User: The target is the FeoA family protein from Intrasporangium calvum.

Target sequence: MNLIGLTRRSQPDTQPPAGSDHPSAPTPGSDRSPTLARHPLGSTVVLATPRLGTAAIRRLGELGLRSGTEVVILHRTAGRGRVIATGTTRIALDRATLDAWPAEVAR

Starting nanobody, numbered sequentially along the chain: QVKLQESGGGLVQPGESLTLSCAVSVRIDGNFVFGWYRQAPGKQREMVASIDGGDITYYLDSVKGRFTVSRDNTKNTVKLQMNSLKPEDTAIYYCNAILLRGGRAERYWGQGTQVTVSS

Here is the predicted structure of the unmutated complex.
């Protein structure tokens, strides 16, 4: 439910207005992988560790969404969320979770 | 390029233990996810255990409580402690690494080590 409260003004400066954002473009070895909110729809990506508490990380891993899992970003949901797929599992993630979850393009 | 070399496989009797080791050719850090996979004849390869950069571990249900994965970043090794081995654990065991750094994921496999548990 975090989508609605996030105006461009109240957002962290890690989501600048406009644009093609190279906001503080990361260098290799920093925590700068695009999050699940930022990869294009249709992308296949590998999950890194989400920036969530350990209990949440374990719970997501039990659903099959662990670091190292390959997922496809399928669709938007009405609340600015996204549906992701891994194998036969499809899970809708809200915007806050998507923003907390770095991922790398799959090879 | 990252190279992975498994060791520690062998022939054992049911109930015995083995420790598999995976030597990693580069410095390990929190950008790696490691896994142990196994493949028995005529079966698909399956993940047995994984450990992420924050040391969170996951296990196949049939080995939970018997197998323990660990990593030692200072020694560039990943280990799988296998206790209470059963004939059903007979397989080639593979070390797997996923390097998650800017731009893309990179995946690496070892050559495998045979574990045989006599019936």

All structures and binding outcomes here are computer predictions rather than measurements.

What does Ala105Gln do in the binder's CDR3?

Model: It is predicted to be severely damaging. Ala105 rests against the target's Val46 and makes a backbone hydrogen bond with its Val105, both strand residues. With glutamine there is no reliable docking, perhaps because a longer side chain cannot fit where the backbones meet.

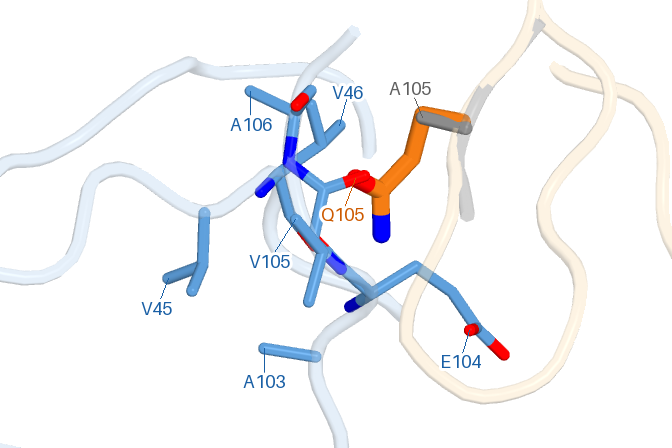
Ala105Gln overlaid on the earlier pose near target Val46 and Val105, with the old side chain gray, the new one orange and target residues blue. Throughout, dashed lines are the polar contacts of just the one model drawn; the description keeps to bonds found in a majority of the models.

User: What about Arg101Gly, in the same loop?

Model: Predicted affinity increases greatly, and this mutant becomes the baseline. Arg101 only grazes the target's Glu104, whereas glycine hydrogen-bonds to it through the backbone. Glycine's flexibility may let the loop settle around the glutamate, outweighing the lost packing of binder Asp52 on target Ser67.

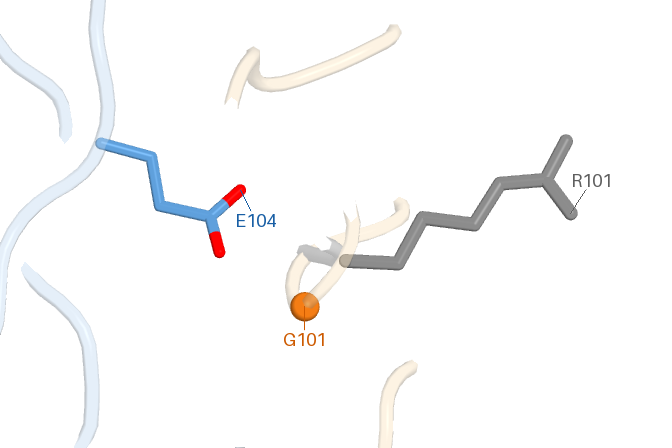
Arg101Gly by target Glu104, with the old binder overlaid on the new pose.

User: And Gly103Ala, two residues along?

Model: It is a far poorer predicted binder. The backbone of Gly103 bonds to target Glu104, but alanine holds no lasting contact. The pose moves, and binder Arg104 also loses its backbone bond to that glutamate. The loop probably needs a shape that glycine adopts more easily.

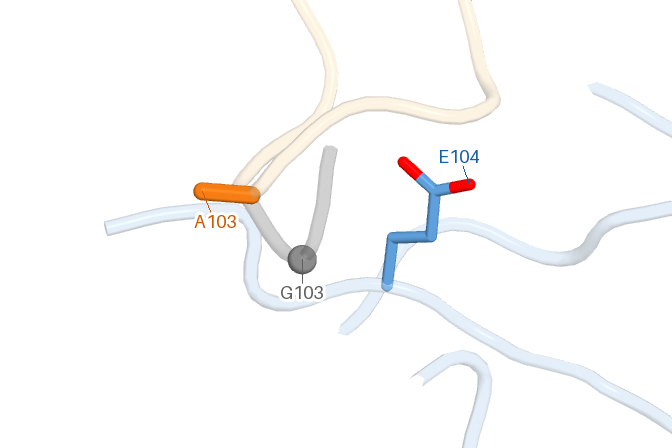
Gly103Ala beside target Glu104.

User: How does Ala105Arg fare?

Model: It underperforms badly in silico. Alanine's packing on target Val46 and backbone bond to Val105 give way to an uncertain placement of the binder. As with glutamine, the side chain may be too large.

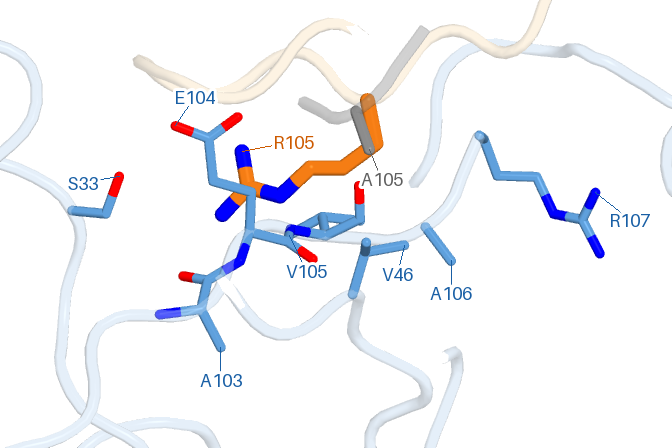
Ala105Arg overlaid on the earlier pose near target Val46, Glu104 and Val105.

User: What happens with Gly102Ser in CDR3?

Model: It is predicted to be tolerated, with little change, so the baseline stays. Both residues merely brush target Glu104, which suggests room for a small side chain. Binder Arg104 also comes near the like-charged target Arg107, at no evident net cost.

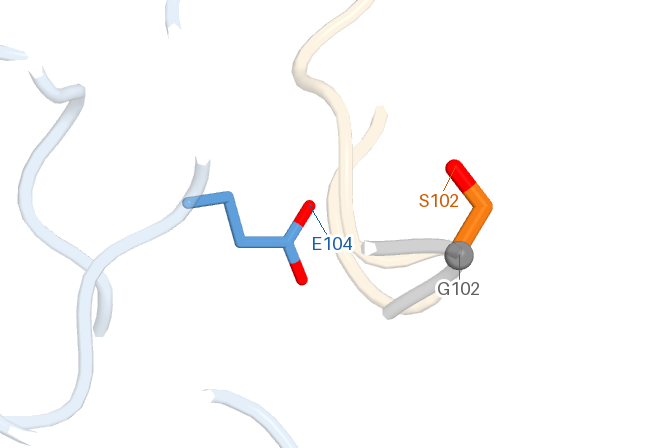
Gly102Ser beside target Glu104.

User: And Leu100Val, also in CDR3?

Model: Predicted affinity decreases sharply. Leu100 lies across the target's Val46, Ala48 and Glu104, and the valine mutant has no dependable pose. Valine is also hydrophobic, but it is shorter and branches nearer the backbone, so it may fail to span this patch.

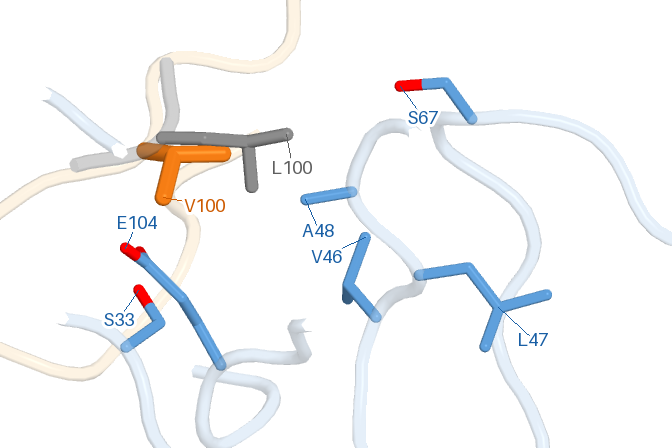
Leu100Val overlaid on the earlier pose near target Val46, Ala48 and Glu104.

User: What does Arg107Leu do, toward the end of CDR3?

Model: This replacement is expected to hurt a great deal. Binder Arg107 forms a salt bridge with Glu70 on a target strand. Leucine cannot supply that charge, a likely reason the complex is no longer modelled with confidence.

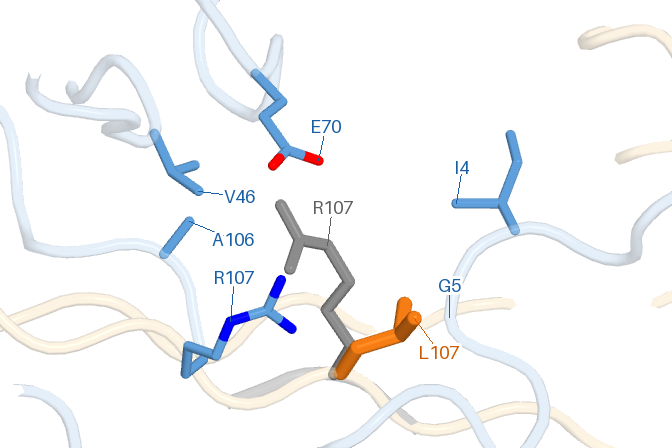
Arg107Leu overlaid on the earlier pose near target Val46 and Glu70.

User: How about Leu100Arg?

Model: It is a poorer predicted binder. Arginine keeps leucine's contact with target Ala48 and gains a salt bridge to target Asp31, but stops packing on Val46 and Glu104. The binder repositions, separating its Ile56 from target Ile57 and its Arg107 from target Glu70. Together with valine, this suggests that leucine's particular shape matters.

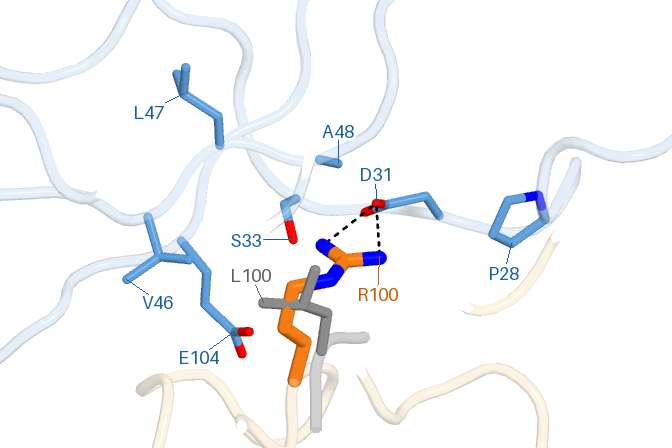
Leu100Arg among target Asp31, Val46, Ala48 and Glu104.

User: What does Val33Ile do in CDR1?

Model: It outperforms the baseline in silico and is carried forward. Valine touches target Ser67, while isoleucine reaches Gly68 too. The extra carbon plausibly fills space over these small residues, although binder Ile56 loses contact with target Ile57, and binder Leu100 with target Val46.

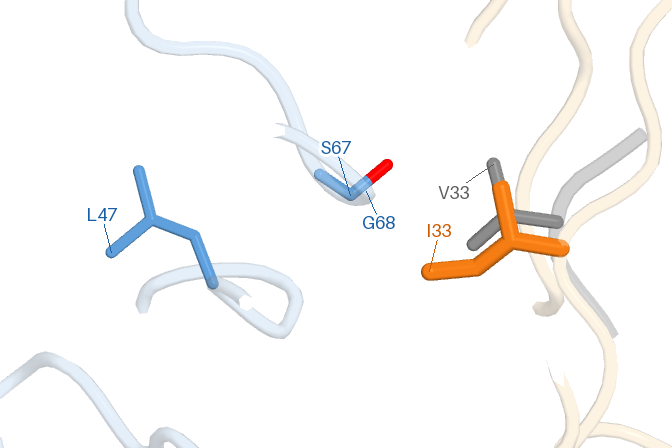
Val33Ile next to target Ser67 and Gly68.

User: And Gly54Ala in CDR2?

Model: It is predicted to be advantageous and joins the baseline. Glycine has no persistent target contact, and alanine only skims target Thr49. Elsewhere, binder Asn31 gains packing on target Gly29 and binder Asp52 returns to target Ser67, while binder Tyr58 leaves target Gly61. The benefit may be indirect, through a steadier loop.

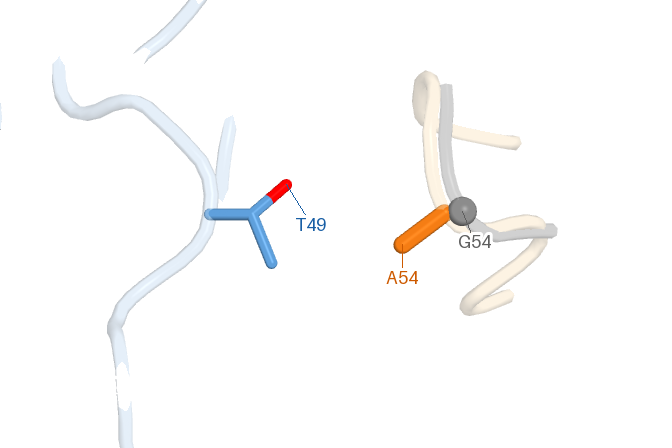
Gly54Ala by target Thr49, with the old binder overlaid on the new pose.

User: What about Asp52Gly, in that same loop?

Model: Predicted affinity decreases. Asp52 hydrogen-bonds to the target's Thr49 and Ser67 and packs on the serine, whereas glycine hardly reaches Ser67. Binder Ile98 also comes off target Val46. Binder Tyr58 gains contact with target Gly61 and a bond to the backbone of target Ile57, apparently too little to compensate.

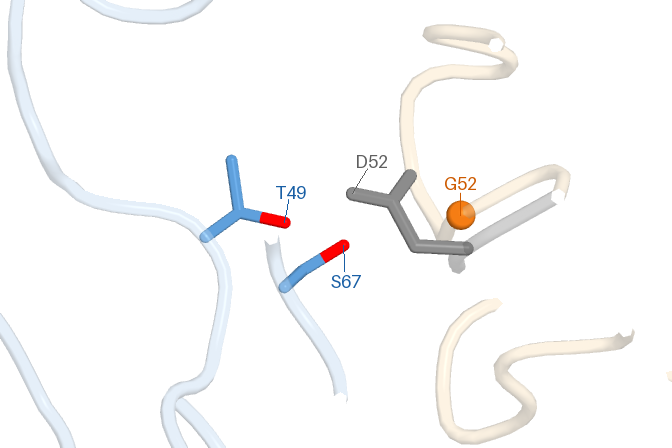
Asp52Gly near target Thr49 and Ser67.

User: How does Ser50Asp in CDR2 turn out?

Model: It is predicted to be very damaging. Ser50 makes only glancing contact with target Arg66, and although aspartate could in principle pair with arginine, no convincing complex emerges. The contacts leave this unexplained, though burying a charge may be costly.

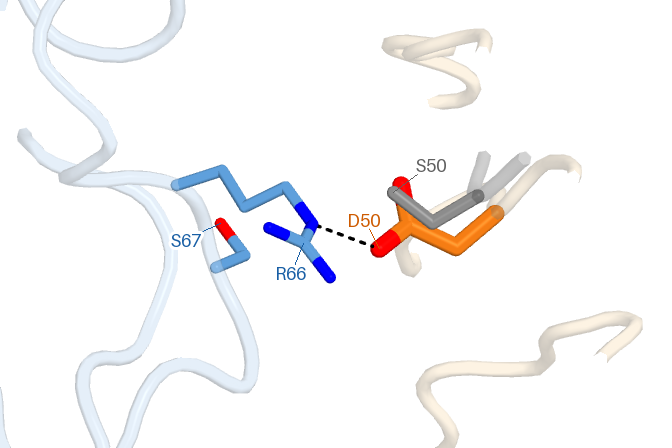
Ser50Asp near target Arg66 and Ser67.

User: And Arg107Lys in the binder?

Model: Predicted affinity is about unchanged, and the baseline keeps arginine. Lysine preserves the salt bridge to target Glu70, though binder Asn31 stops packing on target Gly29. Set beside the leucine mutant, this suggests that positive charge is the main requirement.

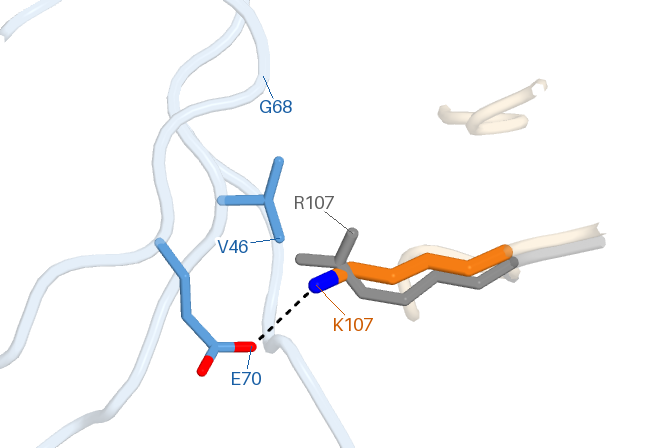
Arg107Lys near target Val46, Gly68 and Glu70.

User: What does Asp52Gln do?

Model: It underperforms by a wide margin in silico. Glutamine retains the hydrogen bonds to target Thr49 and Ser67 and the packing on Ser67. Binder Asp55 even gains a backbone bond to target Arg58, and binder Tyr58 engages target Ile57 and Gly61. These contacts do not account for the decline; aspartate's charge or shorter reach may matter.

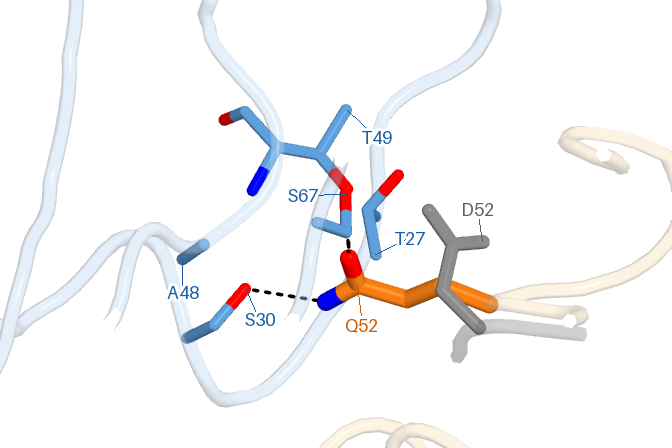
Asp52Gln near target Ala48, Thr49 and Ser67.

User: How about Ala105Gly?

Model: It is expected to hurt considerably. Glycine keeps the backbone bond to target Val105 but loses the packing on Val46. Binder Arg107 gains a bond to the backbone of target Gly68, while binder Asn31 slips off target Gly29. Alanine's methyl group probably both fills a small space and restrains the backbone.

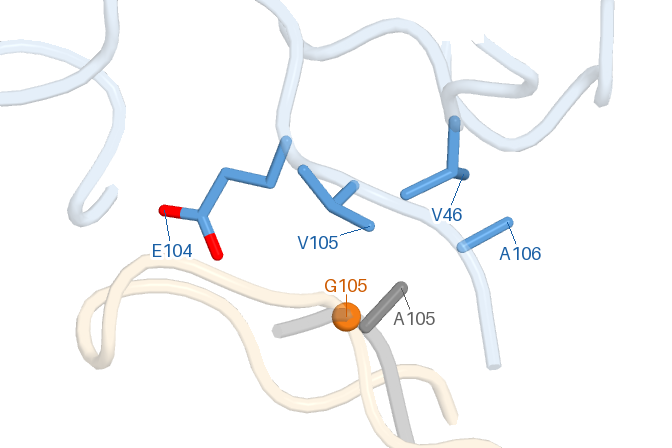
Ala105Gly near target Val46 and Val105.

User: And Ala105Pro?

Model: It is a much poorer predicted binder. Where alanine meets target Val46 and Val105, proline yields no trustworthy pose. Its ring restricts the backbone and removes the amide hydrogen, either of which could disrupt pairing with the target strand.

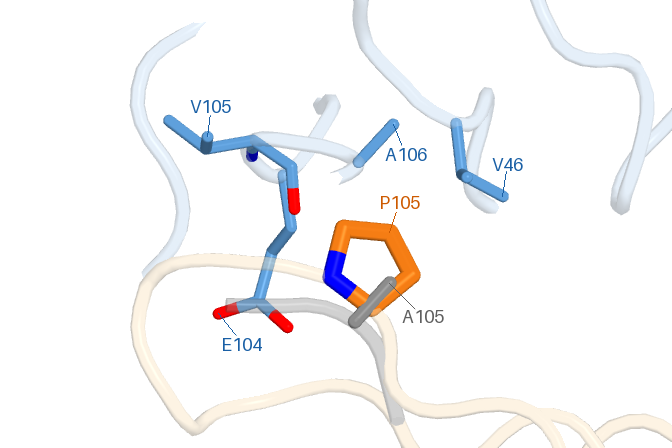
Ala105Pro overlaid on the earlier pose near target Val46 and Val105.

User: What happens with Tyr58Phe in CDR2?

Model: It is predicted to be tolerated, with no clear gain, so tyrosine stays. Both rings pack on target Arg66, and phenylalanine also touches Gly61 in a target helix, while binder Asn31 loses its packing on target Gly29. The hydroxyl appears dispensable.

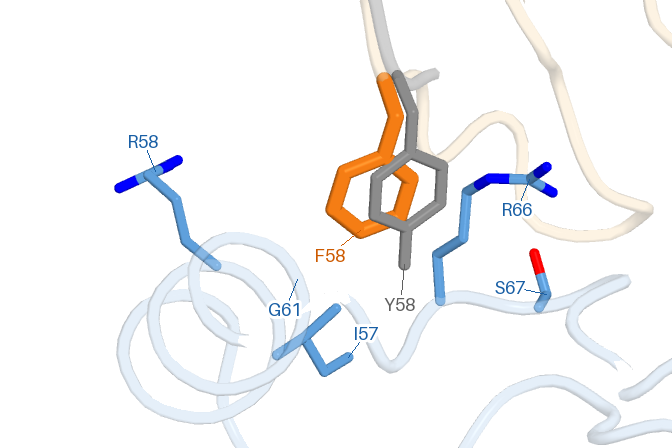
Tyr58Phe near target Gly61 and Arg66.

User: Which design is best overall?

Model: The one combining Arg101Gly, Val33Ile and Gly54Ala. It is a far better predicted binder than the starting nanobody, and its interface is modelled with confidence.

Its sequence is: QVKLQESGGGLVQPGESLTLSCAVSVRIDGNFIFGWYRQAPGKQREMVASIDGADITYYLDSVKGRFTVSRDNTKNTVKLQMNSLKPEDTAIYYCNAILLGGGRAERYWGQGTQVTVSS

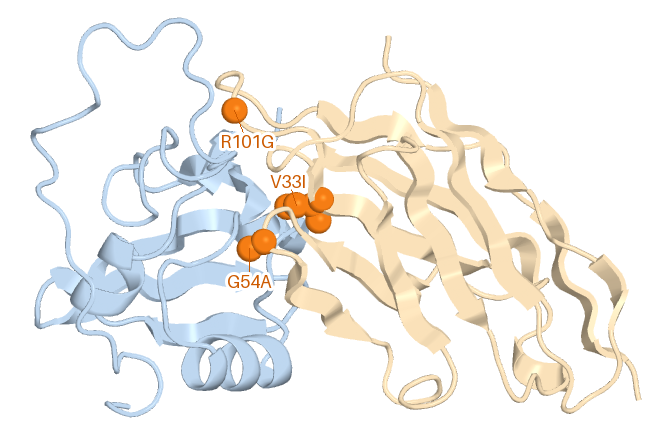
The final complex, with the target pale blue, the binder pale orange and side chains that differ from the start as orange spheres.

User: So what does this target want from a binder?

Model: The predictions favor a CDR3 fitted closely to the target's strands. Binder Ala105 pairs with the Val105 backbone and, along with Ile98, packs on Val46. Leu100 covers target Ala48 and Glu104, glycines at 101 and 103 offer backbone bonds to Glu104, and arginine or lysine at 107 meets target Glu70.

Around the target's Arg66 to Gly68 stretch, they favor isoleucine at binder position 33, an aromatic ring at 58, and aspartate at 52 bridging Thr49 and Ser67. A small serine at 50 and alanine at 54 also suit the models.

They disfavor bulky residues, glycine or proline at 105, alanine at 103, valine or arginine at 100, loss of charge at 107, aspartate at 50, and glycine or glutamine at 52. A new salt bridge or hydrogen bond is not enough by itself to raise predicted affinity.